Single-residue edits to a 65-residue minibinder for a thioesterase superfamily protein

The target is a thioesterase superfamily protein from Verminephrobacter eiseniae, and the sequence used may be one domain of it. Enzymes of this superfamily typically cleave thioester bonds. The site poses a mixed chemical problem. Its helix offers hydrophobic Ile28 beside charged Arg26, Glu29, Glu32 and Arg35, while its strand, from Val59 to Tyr66, offers both side chains and backbone groups that need hydrogen-bonding partners. A binder therefore has to cover greasy surface, answer charges of both signs and pair with a strand. Structures and outcomes alike are computed here; no laboratory measurement of affinity supports them.

Target sequence: MIQRSTTNWLVSYADTDAGGVVYHGRYIEQAERSRQQLLLDAELSFSALEREYDCLLVVHAIDASYEHPAFLGQKLHVSCAIRQLREAYSVWETRIEHGQVHLCSVAAKMVCLAAHGKNLRTMPDELFQRLSKHPFLPL

Starting binder sequence: HRRVYVFRVRVGDYGVKITIDLGKHTVRYDFFGSDDFGDPFKFFLENRRFFDFRLDDFVFYLFPR

Predicted complex (target, then binder):
């Protein structure tokens, strides 16, 4: 069973257009926040990755699926899990739901940059092993 | 007829290729311009208003009916 890191998002005026419909970019921003929360739930942080593993995780690409709009005043459930973990990249999936209705999924392809030199690198073995054993990783 | 739209948005050294598939209700974002210590995704988030103008034209069509 895949465990997901979960947060809530109360849709406000800052998130919506004049018609009360959420901007597409707010889903992307909430997905970024959900990835940070997953790291925190795993007792990690972006600064710890840089400092301890010489790894800056950056987004290479995003595939988003927009199934239903979200509206002003809704309380949304935002969850994140690592869908794929490879040495050269990982795929982090965020699901955004209202009640039991799936509204949007955001799949972010993440790559590691060396903190020194900012060169593309593979994920350090210790970090890879730590993430591989975490319950947020699907089979 | 046409259900797939592709456009590139560039601001300075950073940009994103945005592929909208209206038939699948999906959007793919490919970020570029990360050489010389940049983070094009962070730049996209900080400046999303320049990119939102491109997608607002499709807001009525992104979601299934």
């Amino acid at each position: 069973m895949i465990q997901r890191s979960t947060t809530n998002w109360l849709v406000s005026y800052a998130d919506t257009d004049a018609g009360g419909v959420v901007y597409h970019g707010r889903y992307i921003e909430q997905a970024e926040r959900s990835r940070q929360q997953l790291l925190l739930d795993a007792e990690l942080s972006f600064s710890a990755l840089e400092r301890e593993y010489d790894c800056l995780l950056v987004v290479h690409a995003i595939d988003a699926s927009y199934e239903h709009p979200a509206f002003l005043g809704q309380k949304l459930h935002v969850s994140c899990a690592i869908r794929q973990l490879r040495e050269a990249y990982s795929v982090w999936e965020t699901r955004i739901e209202h009640g039991q209705v799936h509204l949007c999924s955001v799949a972010a392809k993440m790559v590691c940059l060396a903190a020194h030199g900012k060169n593309l690198r593979t994920m350090p073995d210790e970090l890879f092993q730590r993430l591989s054993k975490h319950p947020f990783l699907p089979l | 007829h046409r259900r797939v739209y592709v456009f590139r948005v560039r601001v300075g050294d950073y940009g994103v290729k945005i592929t909208i598939d209206l038939g699948k209700h999906t959007v793919r974002y490919d970020f570029f311009g990360s050489d010389d210590f940049g983070d094009p995704f962070k730049f996209f988030l900080e400046n999303r208003r320049f990119f939102d103008f491109r997608l607002d034209d499709f807001v009525f069509y992104l979601f299934p009916r």

In the starting model, strand 3 of the binder runs along the target strand, with backbone hydrogen bonds from binder His25, Val27, Tyr29 and Phe31 to target Tyr66, Ala64, Ile62 and His60. Binder helix 1 covers the target helix, and binder Phe63 and Pro64 cover the loop around target Glu67. Each mutant below is compared with the parent, meaning the best design so far.

1. The first mutant carries the edit D52E in binder helix 1. Predicted binding is about the same, and the parent is kept. Asp52 lies only lightly against target Tyr23, His24 and Gly25, whereas the longer Glu52 forms a salt bridge with target Arg26. Binder Tyr29 loses its packing on target His24, which may offset that gain.

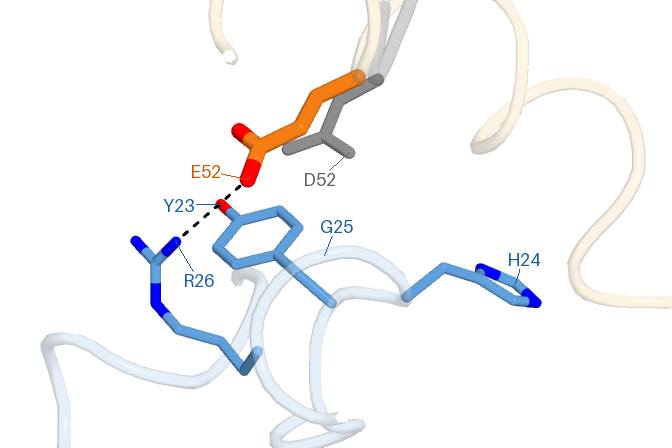
Close-up of D52E with target Tyr23, His24, Gly25 and Arg26; the old side chain is gray, the new one orange and the target's residues blue. Only one of the repeated predictions is pictured each time, with dashes for its possible hydrogen bonds; only those that persist from model to model count as bonds in the text.

2. The edit F41Y, also in helix 1, is predicted to impair binding, so the parent stands. Phe41 packs on target Ile28, Glu32, Val59 and Ile62. Tyr41 keeps all of these except Ile28 and adds a hydrogen bond to target Arg35. The likely reason for the decline is that a polar hydroxyl suits this largely hydrophobic pocket poorly, and the new hydrogen bond does not make up for it.

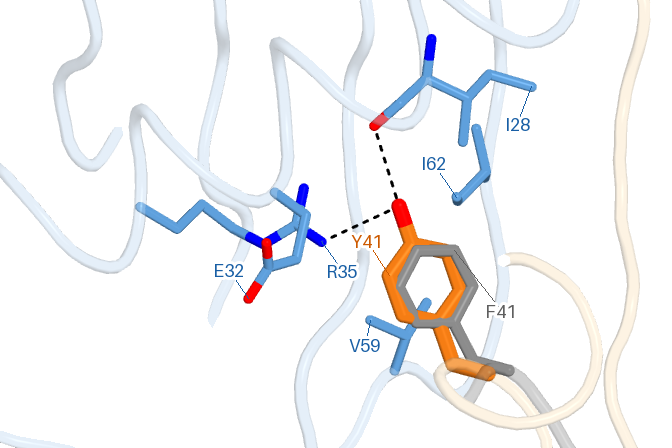
Close-up of F41Y with target Ile28, Glu32, Arg35, Val59 and Ile62.

3. In the next mutant the edit is D39F, in the loop before helix 1. It ranks lower than the parent and is not carried forward. Asp39 rests against target Val58; Phe39, though larger and more hydrophobic, holds no lasting contact with the target. The added bulk evidently finds no surface to cover, which may be why it does not help.

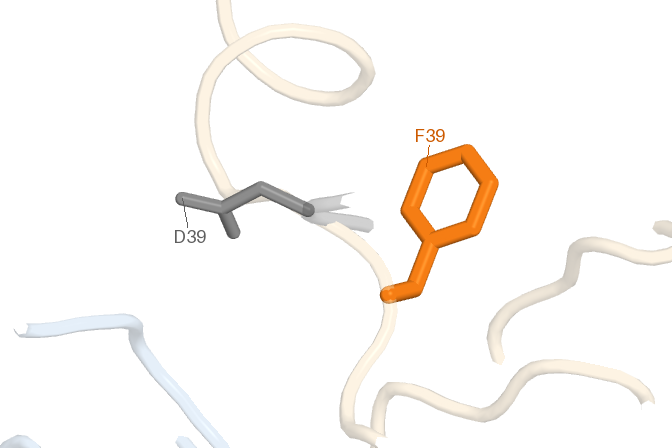
Close-up of D39F, with the old binder laid onto the new pose; no target residue is close enough to be drawn.

4. D52L returns to helix 1 and puts a hydrophobic side chain where D52E kept an acid. The modelled interaction gets weaker, and Asp52 is retained. Leu52 touches target His24 and Gly25 as lightly as Asp52 does, so little contact is lost directly. A plausible reason is the loss of negative charge near target Arg26. The packing of binder Tyr29 on target His24 disappears here too, but it also disappears in D52E, which holds level, so that loss alone is a weak explanation.

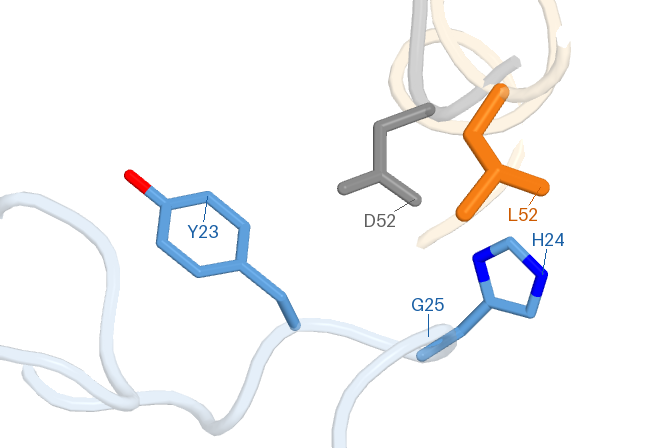
Close-up of D52L with target Tyr23, His24 and Gly25.

5. The edit F44W enlarges an aromatic side chain in helix 1. The mutant is predicted to bind about as well as the parent, which is retained. Phe44 only grazes target Ile28, while Trp44 packs firmly on it. The extra aromatic surface apparently adds little to what Phe44 already provides.

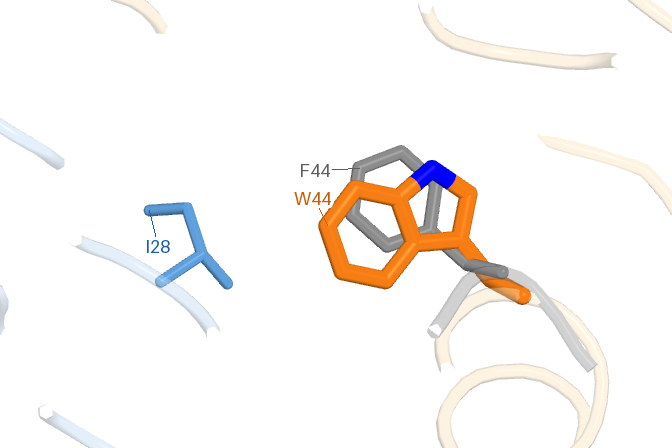
Close-up of F44W with target Ile28.

6. R28K exchanges one positively charged residue for another in binder strand 3. It is predicted to destabilize the complex, and Arg28 stays. Arg28 packs on target Asp63 and forms a salt bridge with it; Lys28 has only slight contact with target Ile62 and Asp63, and the salt bridge is gone. Matching the charge is thus not enough in this model: the loss of that ion pair probably accounts for the decline.

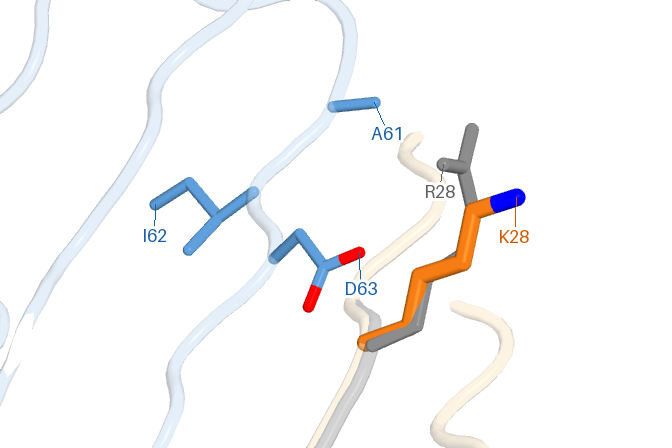
Close-up of R28K with target Ala61, Ile62 and Asp63.

7. With D52F, position 52 receives a large aromatic. Predicted binding is weaker, and the parent is unchanged. Phe52 actually gains contact, packing on target His24, Gly25 and Ile28, while binder Leu45 loses its packing on target Glu29. More contact does not bring a better rank. As with D52L, the missing acid near target Arg26 may be the cost, since D52E, which keeps the charge, holds level.

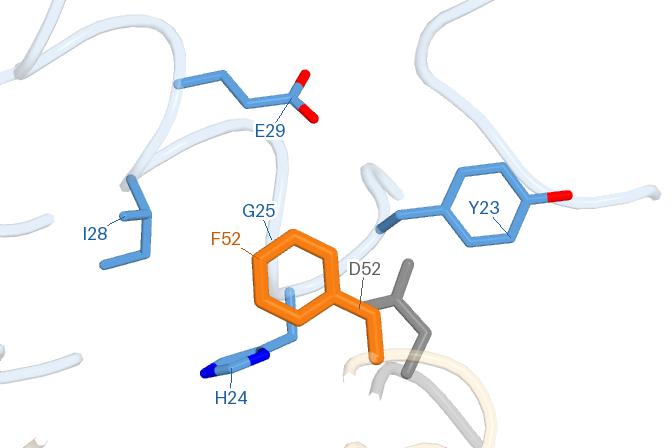
Close-up of D52F with target Tyr23, His24, Gly25, Ile28 and Glu29.

8. The edit R48D reverses a charge in helix 1. The mutant ranks far lower, and the model no longer settles on a reliable way of binding; the parent remains. Arg48 packs on target Arg26 despite their like charges, so on simple electrostatic grounds an acid might be expected to help. The contacts do not explain why it fails, and without a trustworthy pose there are no new ones to interpret.

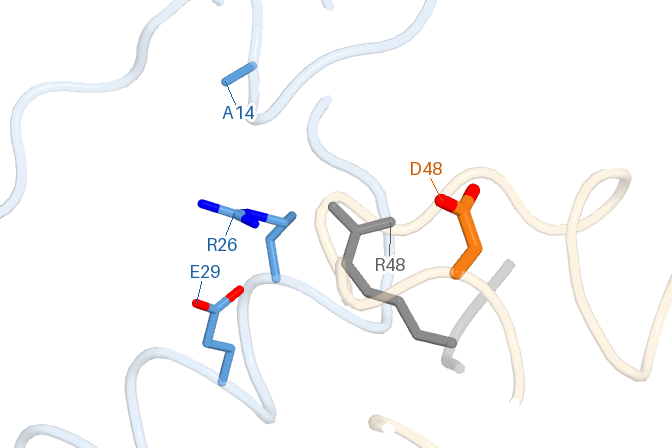
Close-up of R48D, with the mutant laid onto the earlier design's pose and target Ala14, Arg26 and Glu29 drawn.

9. L45K places a positive charge opposite two target acids. It is nevertheless predicted to impair binding, and Leu45 is kept. Leu45 packs on target Glu29 and Glu32, but Lys45 makes no lasting contact with either. Two other contacts also vanish: binder Tyr29 on target His24, and binder Asp39 on target Val58. The hydrophobic packing of Leu45 is probably worth more here than a charge that forms no salt bridge.

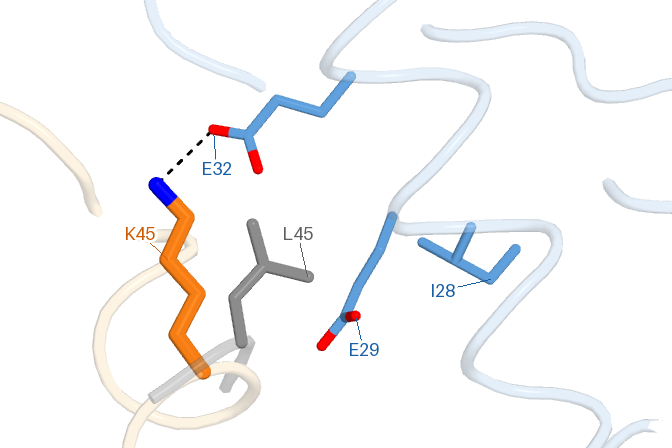
Close-up of L45K with target Ile28, Glu29 and Glu32.

10. The edit F41I replaces the aromatic at position 41 with a smaller aliphatic residue. The mutant ranks lower than the parent, which still stands. Ile41 packs on target Glu32 and Val59 but no longer on Ile28 or Ile62. Binder Leu62 gains packing on target Tyr66, without rescuing the result. The smaller side chain likely covers too little of the pocket; F41Y, which keeps the ring but adds a polar group, also loses Ile28.

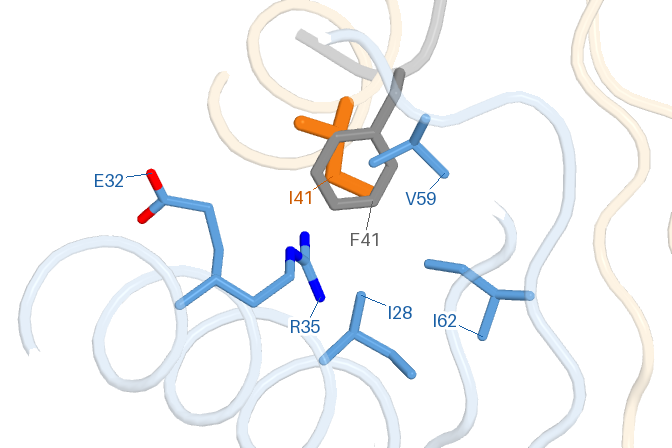
Close-up of F41I with target Ile28, Glu32, Arg35, Val59 and Ile62.

11. F44V shrinks the side chain that F44W enlarges. Predicted binding is far weaker, with no dependable pose, and Phe44 stays in the parent. Phe44 has only a light contact with target Ile28, so the size of the drop exceeds what that contact suggests. Loss of aromatic bulk is a reasonable suspect, given that Trp44 is tolerated, but the contacts alone do not settle the matter.

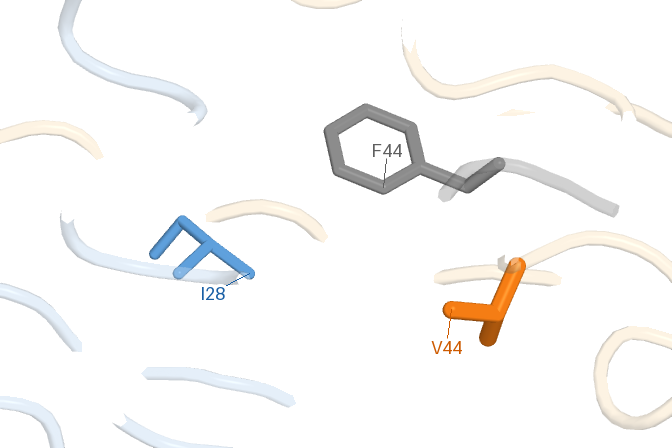
Close-up of F44V, with the mutant laid onto the earlier design's pose and target Ile28 drawn.

12. The edit I18V trims a hydrophobic residue in binder strand 2. Predicted binding is essentially unchanged, and the parent is retained. Neither Ile18 nor Val18 has a lasting contact with the target. A small change between similar side chains away from the interface would be expected to matter little.

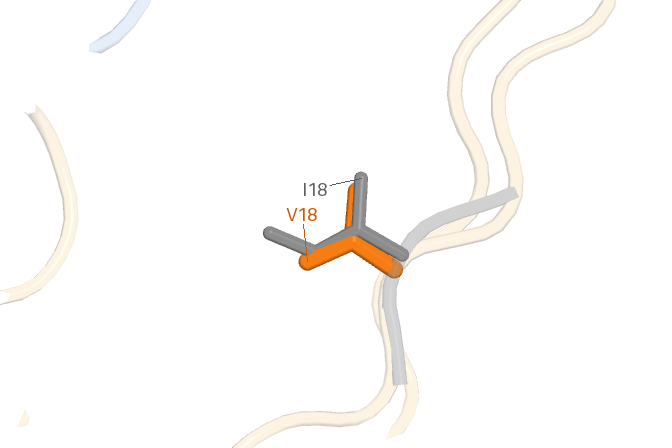
Close-up of I18V; no target residue is close enough to be drawn.

13. F37R exchanges an aromatic for a positively charged residue in the loop before helix 1. The mutant is predicted to stabilize the complex and becomes the new parent, so Arg37 is carried forward. Neither Phe37 nor Arg37 holds a lasting contact with the target, and the one recorded change is a loss, the packing of binder Asp39 on target Val58. The contacts therefore do not explain the gain.

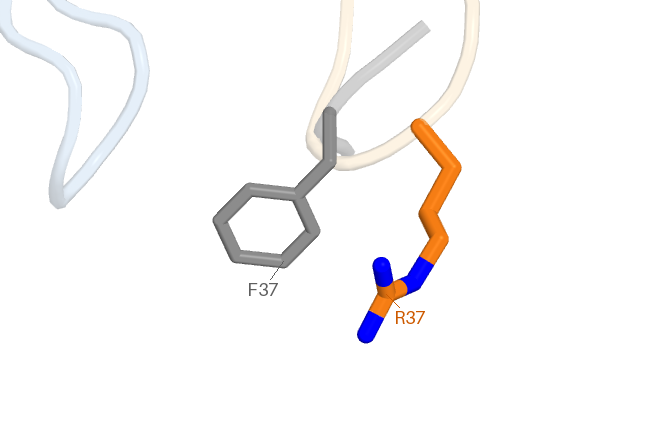
Close-up of F37R, with the old binder laid onto the new pose; no target residue is close enough to be drawn.

14. In the Arg37 background, the edit D39N removes a charge while nearly preserving size. The mutant falls far below its parent and has no reliable pose, so Asp39 remains. In the parent, Asp39 only brushes target Val58. That slight contact cannot account for so large a drop. Both uncharged replacements at this position, Asn and the earlier Phe, are predicted to bind less well, which hints that the acid matters without showing how.

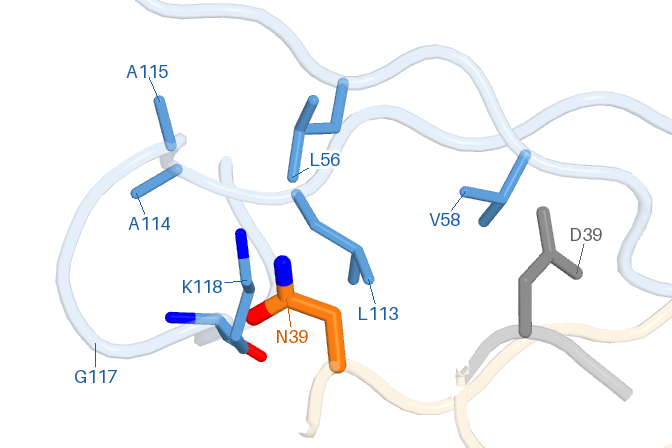
Close-up of D39N, with the mutant laid onto the earlier design's pose and target Leu56, Val58, Leu113, Ala114, Ala115, Gly117 and Lys118 drawn.

15. H25L alters a side chain at the start of binder strand 3. The modelled interaction gets weaker, and His25 is kept. The backbone of residue 25 hydrogen-bonds with the backbone of target Tyr66 before and after the edit, and binder Tyr29 even gains a hydrogen bond to Tyr66. The recorded contacts give no reason for the decline; they show only that an intact backbone pairing does not guarantee an equal rank.

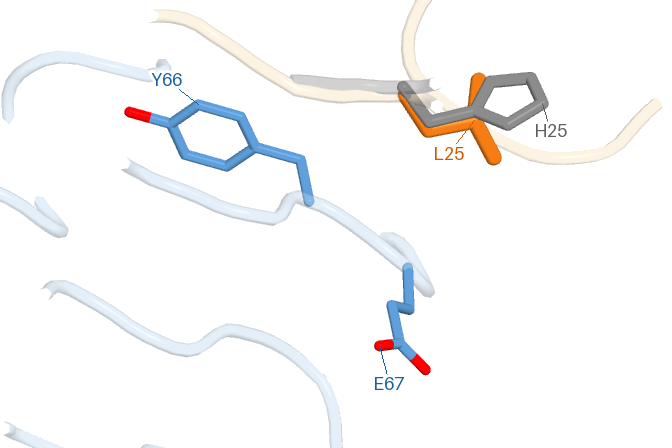
Close-up of H25L with target Tyr66 and Glu67.

16. The edit V59L lengthens a hydrophobic side chain toward the end of helix 1. It is predicted to improve binding, and Leu59 joins Arg37 in the new parent. Val59 of the binder barely reaches target Val21, whereas Leu59 packs on target Val21, Val22 and Tyr23. The larger side chain probably helps by covering more of this hydrophobic loop.

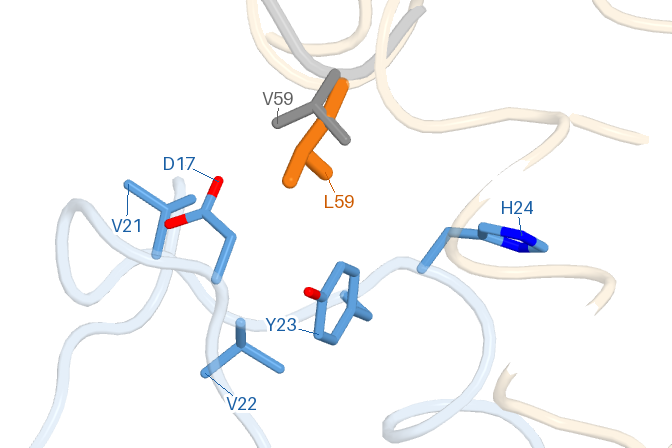
Close-up of V59L with target Asp17, Val21, Val22, Tyr23 and His24.

17. R48L puts a neutral, hydrophobic residue where R48D put an acid. The mutant ranks higher than its parent, and Leu48 is carried forward with Arg37 and Leu59. In this parent, Arg48 packs on target Arg26, whose charge it shares, and forms a salt bridge with target Glu29. Leu48 gives up the salt bridge but packs on target Gly25, Arg26 and Glu29. Relief from the like charge, together with good packing, plausibly outweighs the lost ion pair, even though neighbouring binder Arg49 now sits close to Arg26.

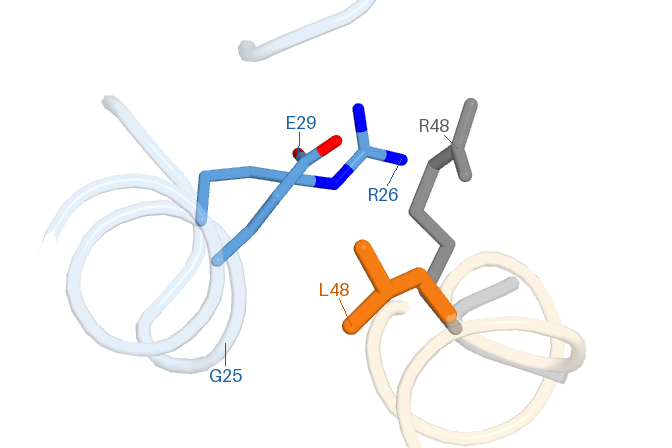
Close-up of R48L with target Gly25, Arg26 and Glu29.

18. The edit H25K revisits the start of strand 3 with a charged side chain. It is predicted to destabilize the complex severely, and His25 stays in the parent. The backbone hydrogen bond with target Tyr66 again survives. Elsewhere the changes are mixed: binder Arg65 gains a salt bridge with target Asp17, and binder Asp56 and Leu59 gain packing on Tyr23 and His24, while binder Phe31 and Leu48 lose packing on His60 and Arg26. This balance does not explain so large a fall.

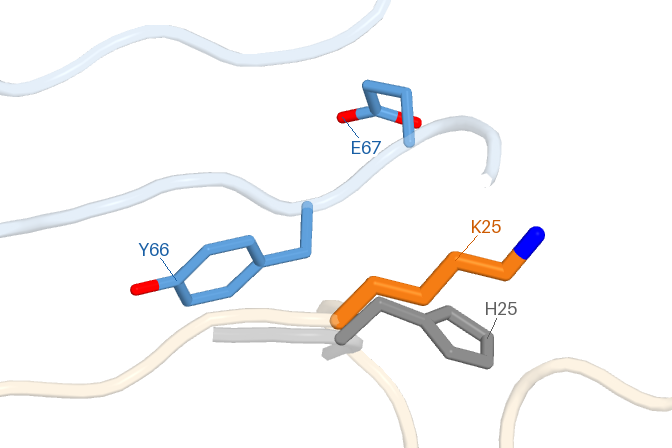
Close-up of H25K with target Tyr66 and Glu67.

19. V11L enlarges a hydrophobic residue in binder strand 1. The mutant ranks level with its parent, which is retained. Neither Val11 nor Leu11 makes a lasting contact with the target, so the modelled interface offers no reason to expect much change.

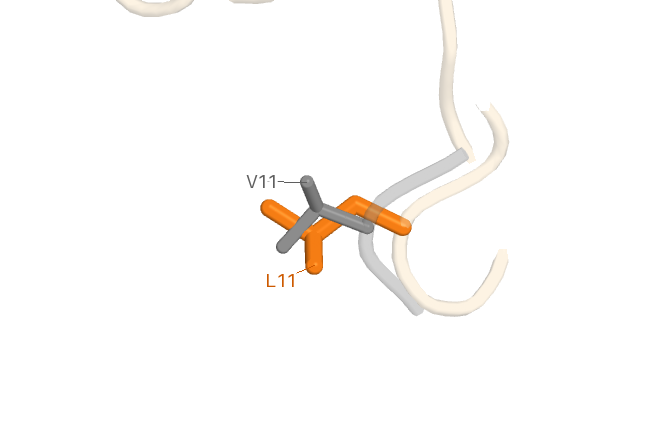
Close-up of V11L; no target residue is close enough to be drawn.

The overall best design is thus the parent carrying F37R, V59L and R48L. It is predicted to bind far more strongly than the starting design, and its modelled interface is confident.

Final binder sequence: HRRVYVFRVRVGDYGVKITIDLGKHTVRYDFFGSDDRGDPFKFFLENLRFFDFRLDDFLFYLFPR

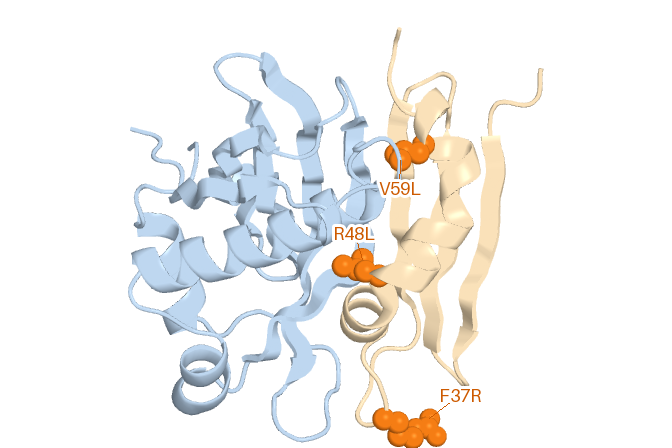
The whole final complex, with the target in pale blue, the binder in pale orange and the side chains that differ from the start as orange spheres.

What this target wants from a binder, as far as the predictions go, is a paired strand backed by a well-packed helix. Binder strand 3 supplies backbone hydrogen bonds to target His60, Ile62, Ala64 and Tyr66. Within it, position 28 favors arginine, which pairs with target Asp63 in a way that lysine does not. Position 25 favors histidine over leucine and, more strongly, over lysine, for reasons the contacts leave open.

On the helix, position 41 calls for phenylalanine, large and nonpolar, against target Ile28, Val59 and Ile62; both tyrosine and isoleucine are predicted to be worse. Position 44 favors a large aromatic near Ile28, with tryptophan about equal to phenylalanine and valine far worse. Position 45 favors leucine over lysine, although it faces Glu29 and Glu32. Position 48 favors leucine beside Arg26, and aspartate there is to be avoided. Position 59 gains from leucine, which covers target Val21, Val22 and Tyr23.

Position 52 favors an acid near Arg26. Aspartate and glutamate rank alike, and in the final model Asp52 itself forms the salt bridge, while leucine and phenylalanine rank lower. In the preceding loop, aspartate is preferred at position 39 and arginine over phenylalanine at position 37, but neither preference is explained by contacts. The small edits at positions 11 and 18, away from the target, make little difference.

The broader lesson is that neither charge nor contact area is sufficient alone. The predictions favor hydrophobic side chains that fill the greasy patches and charged ones that actually form their pairs. They count against polar groups in the Phe41 pocket, against a lysine that reaches no partner, and against added bulk that displaces a useful acid.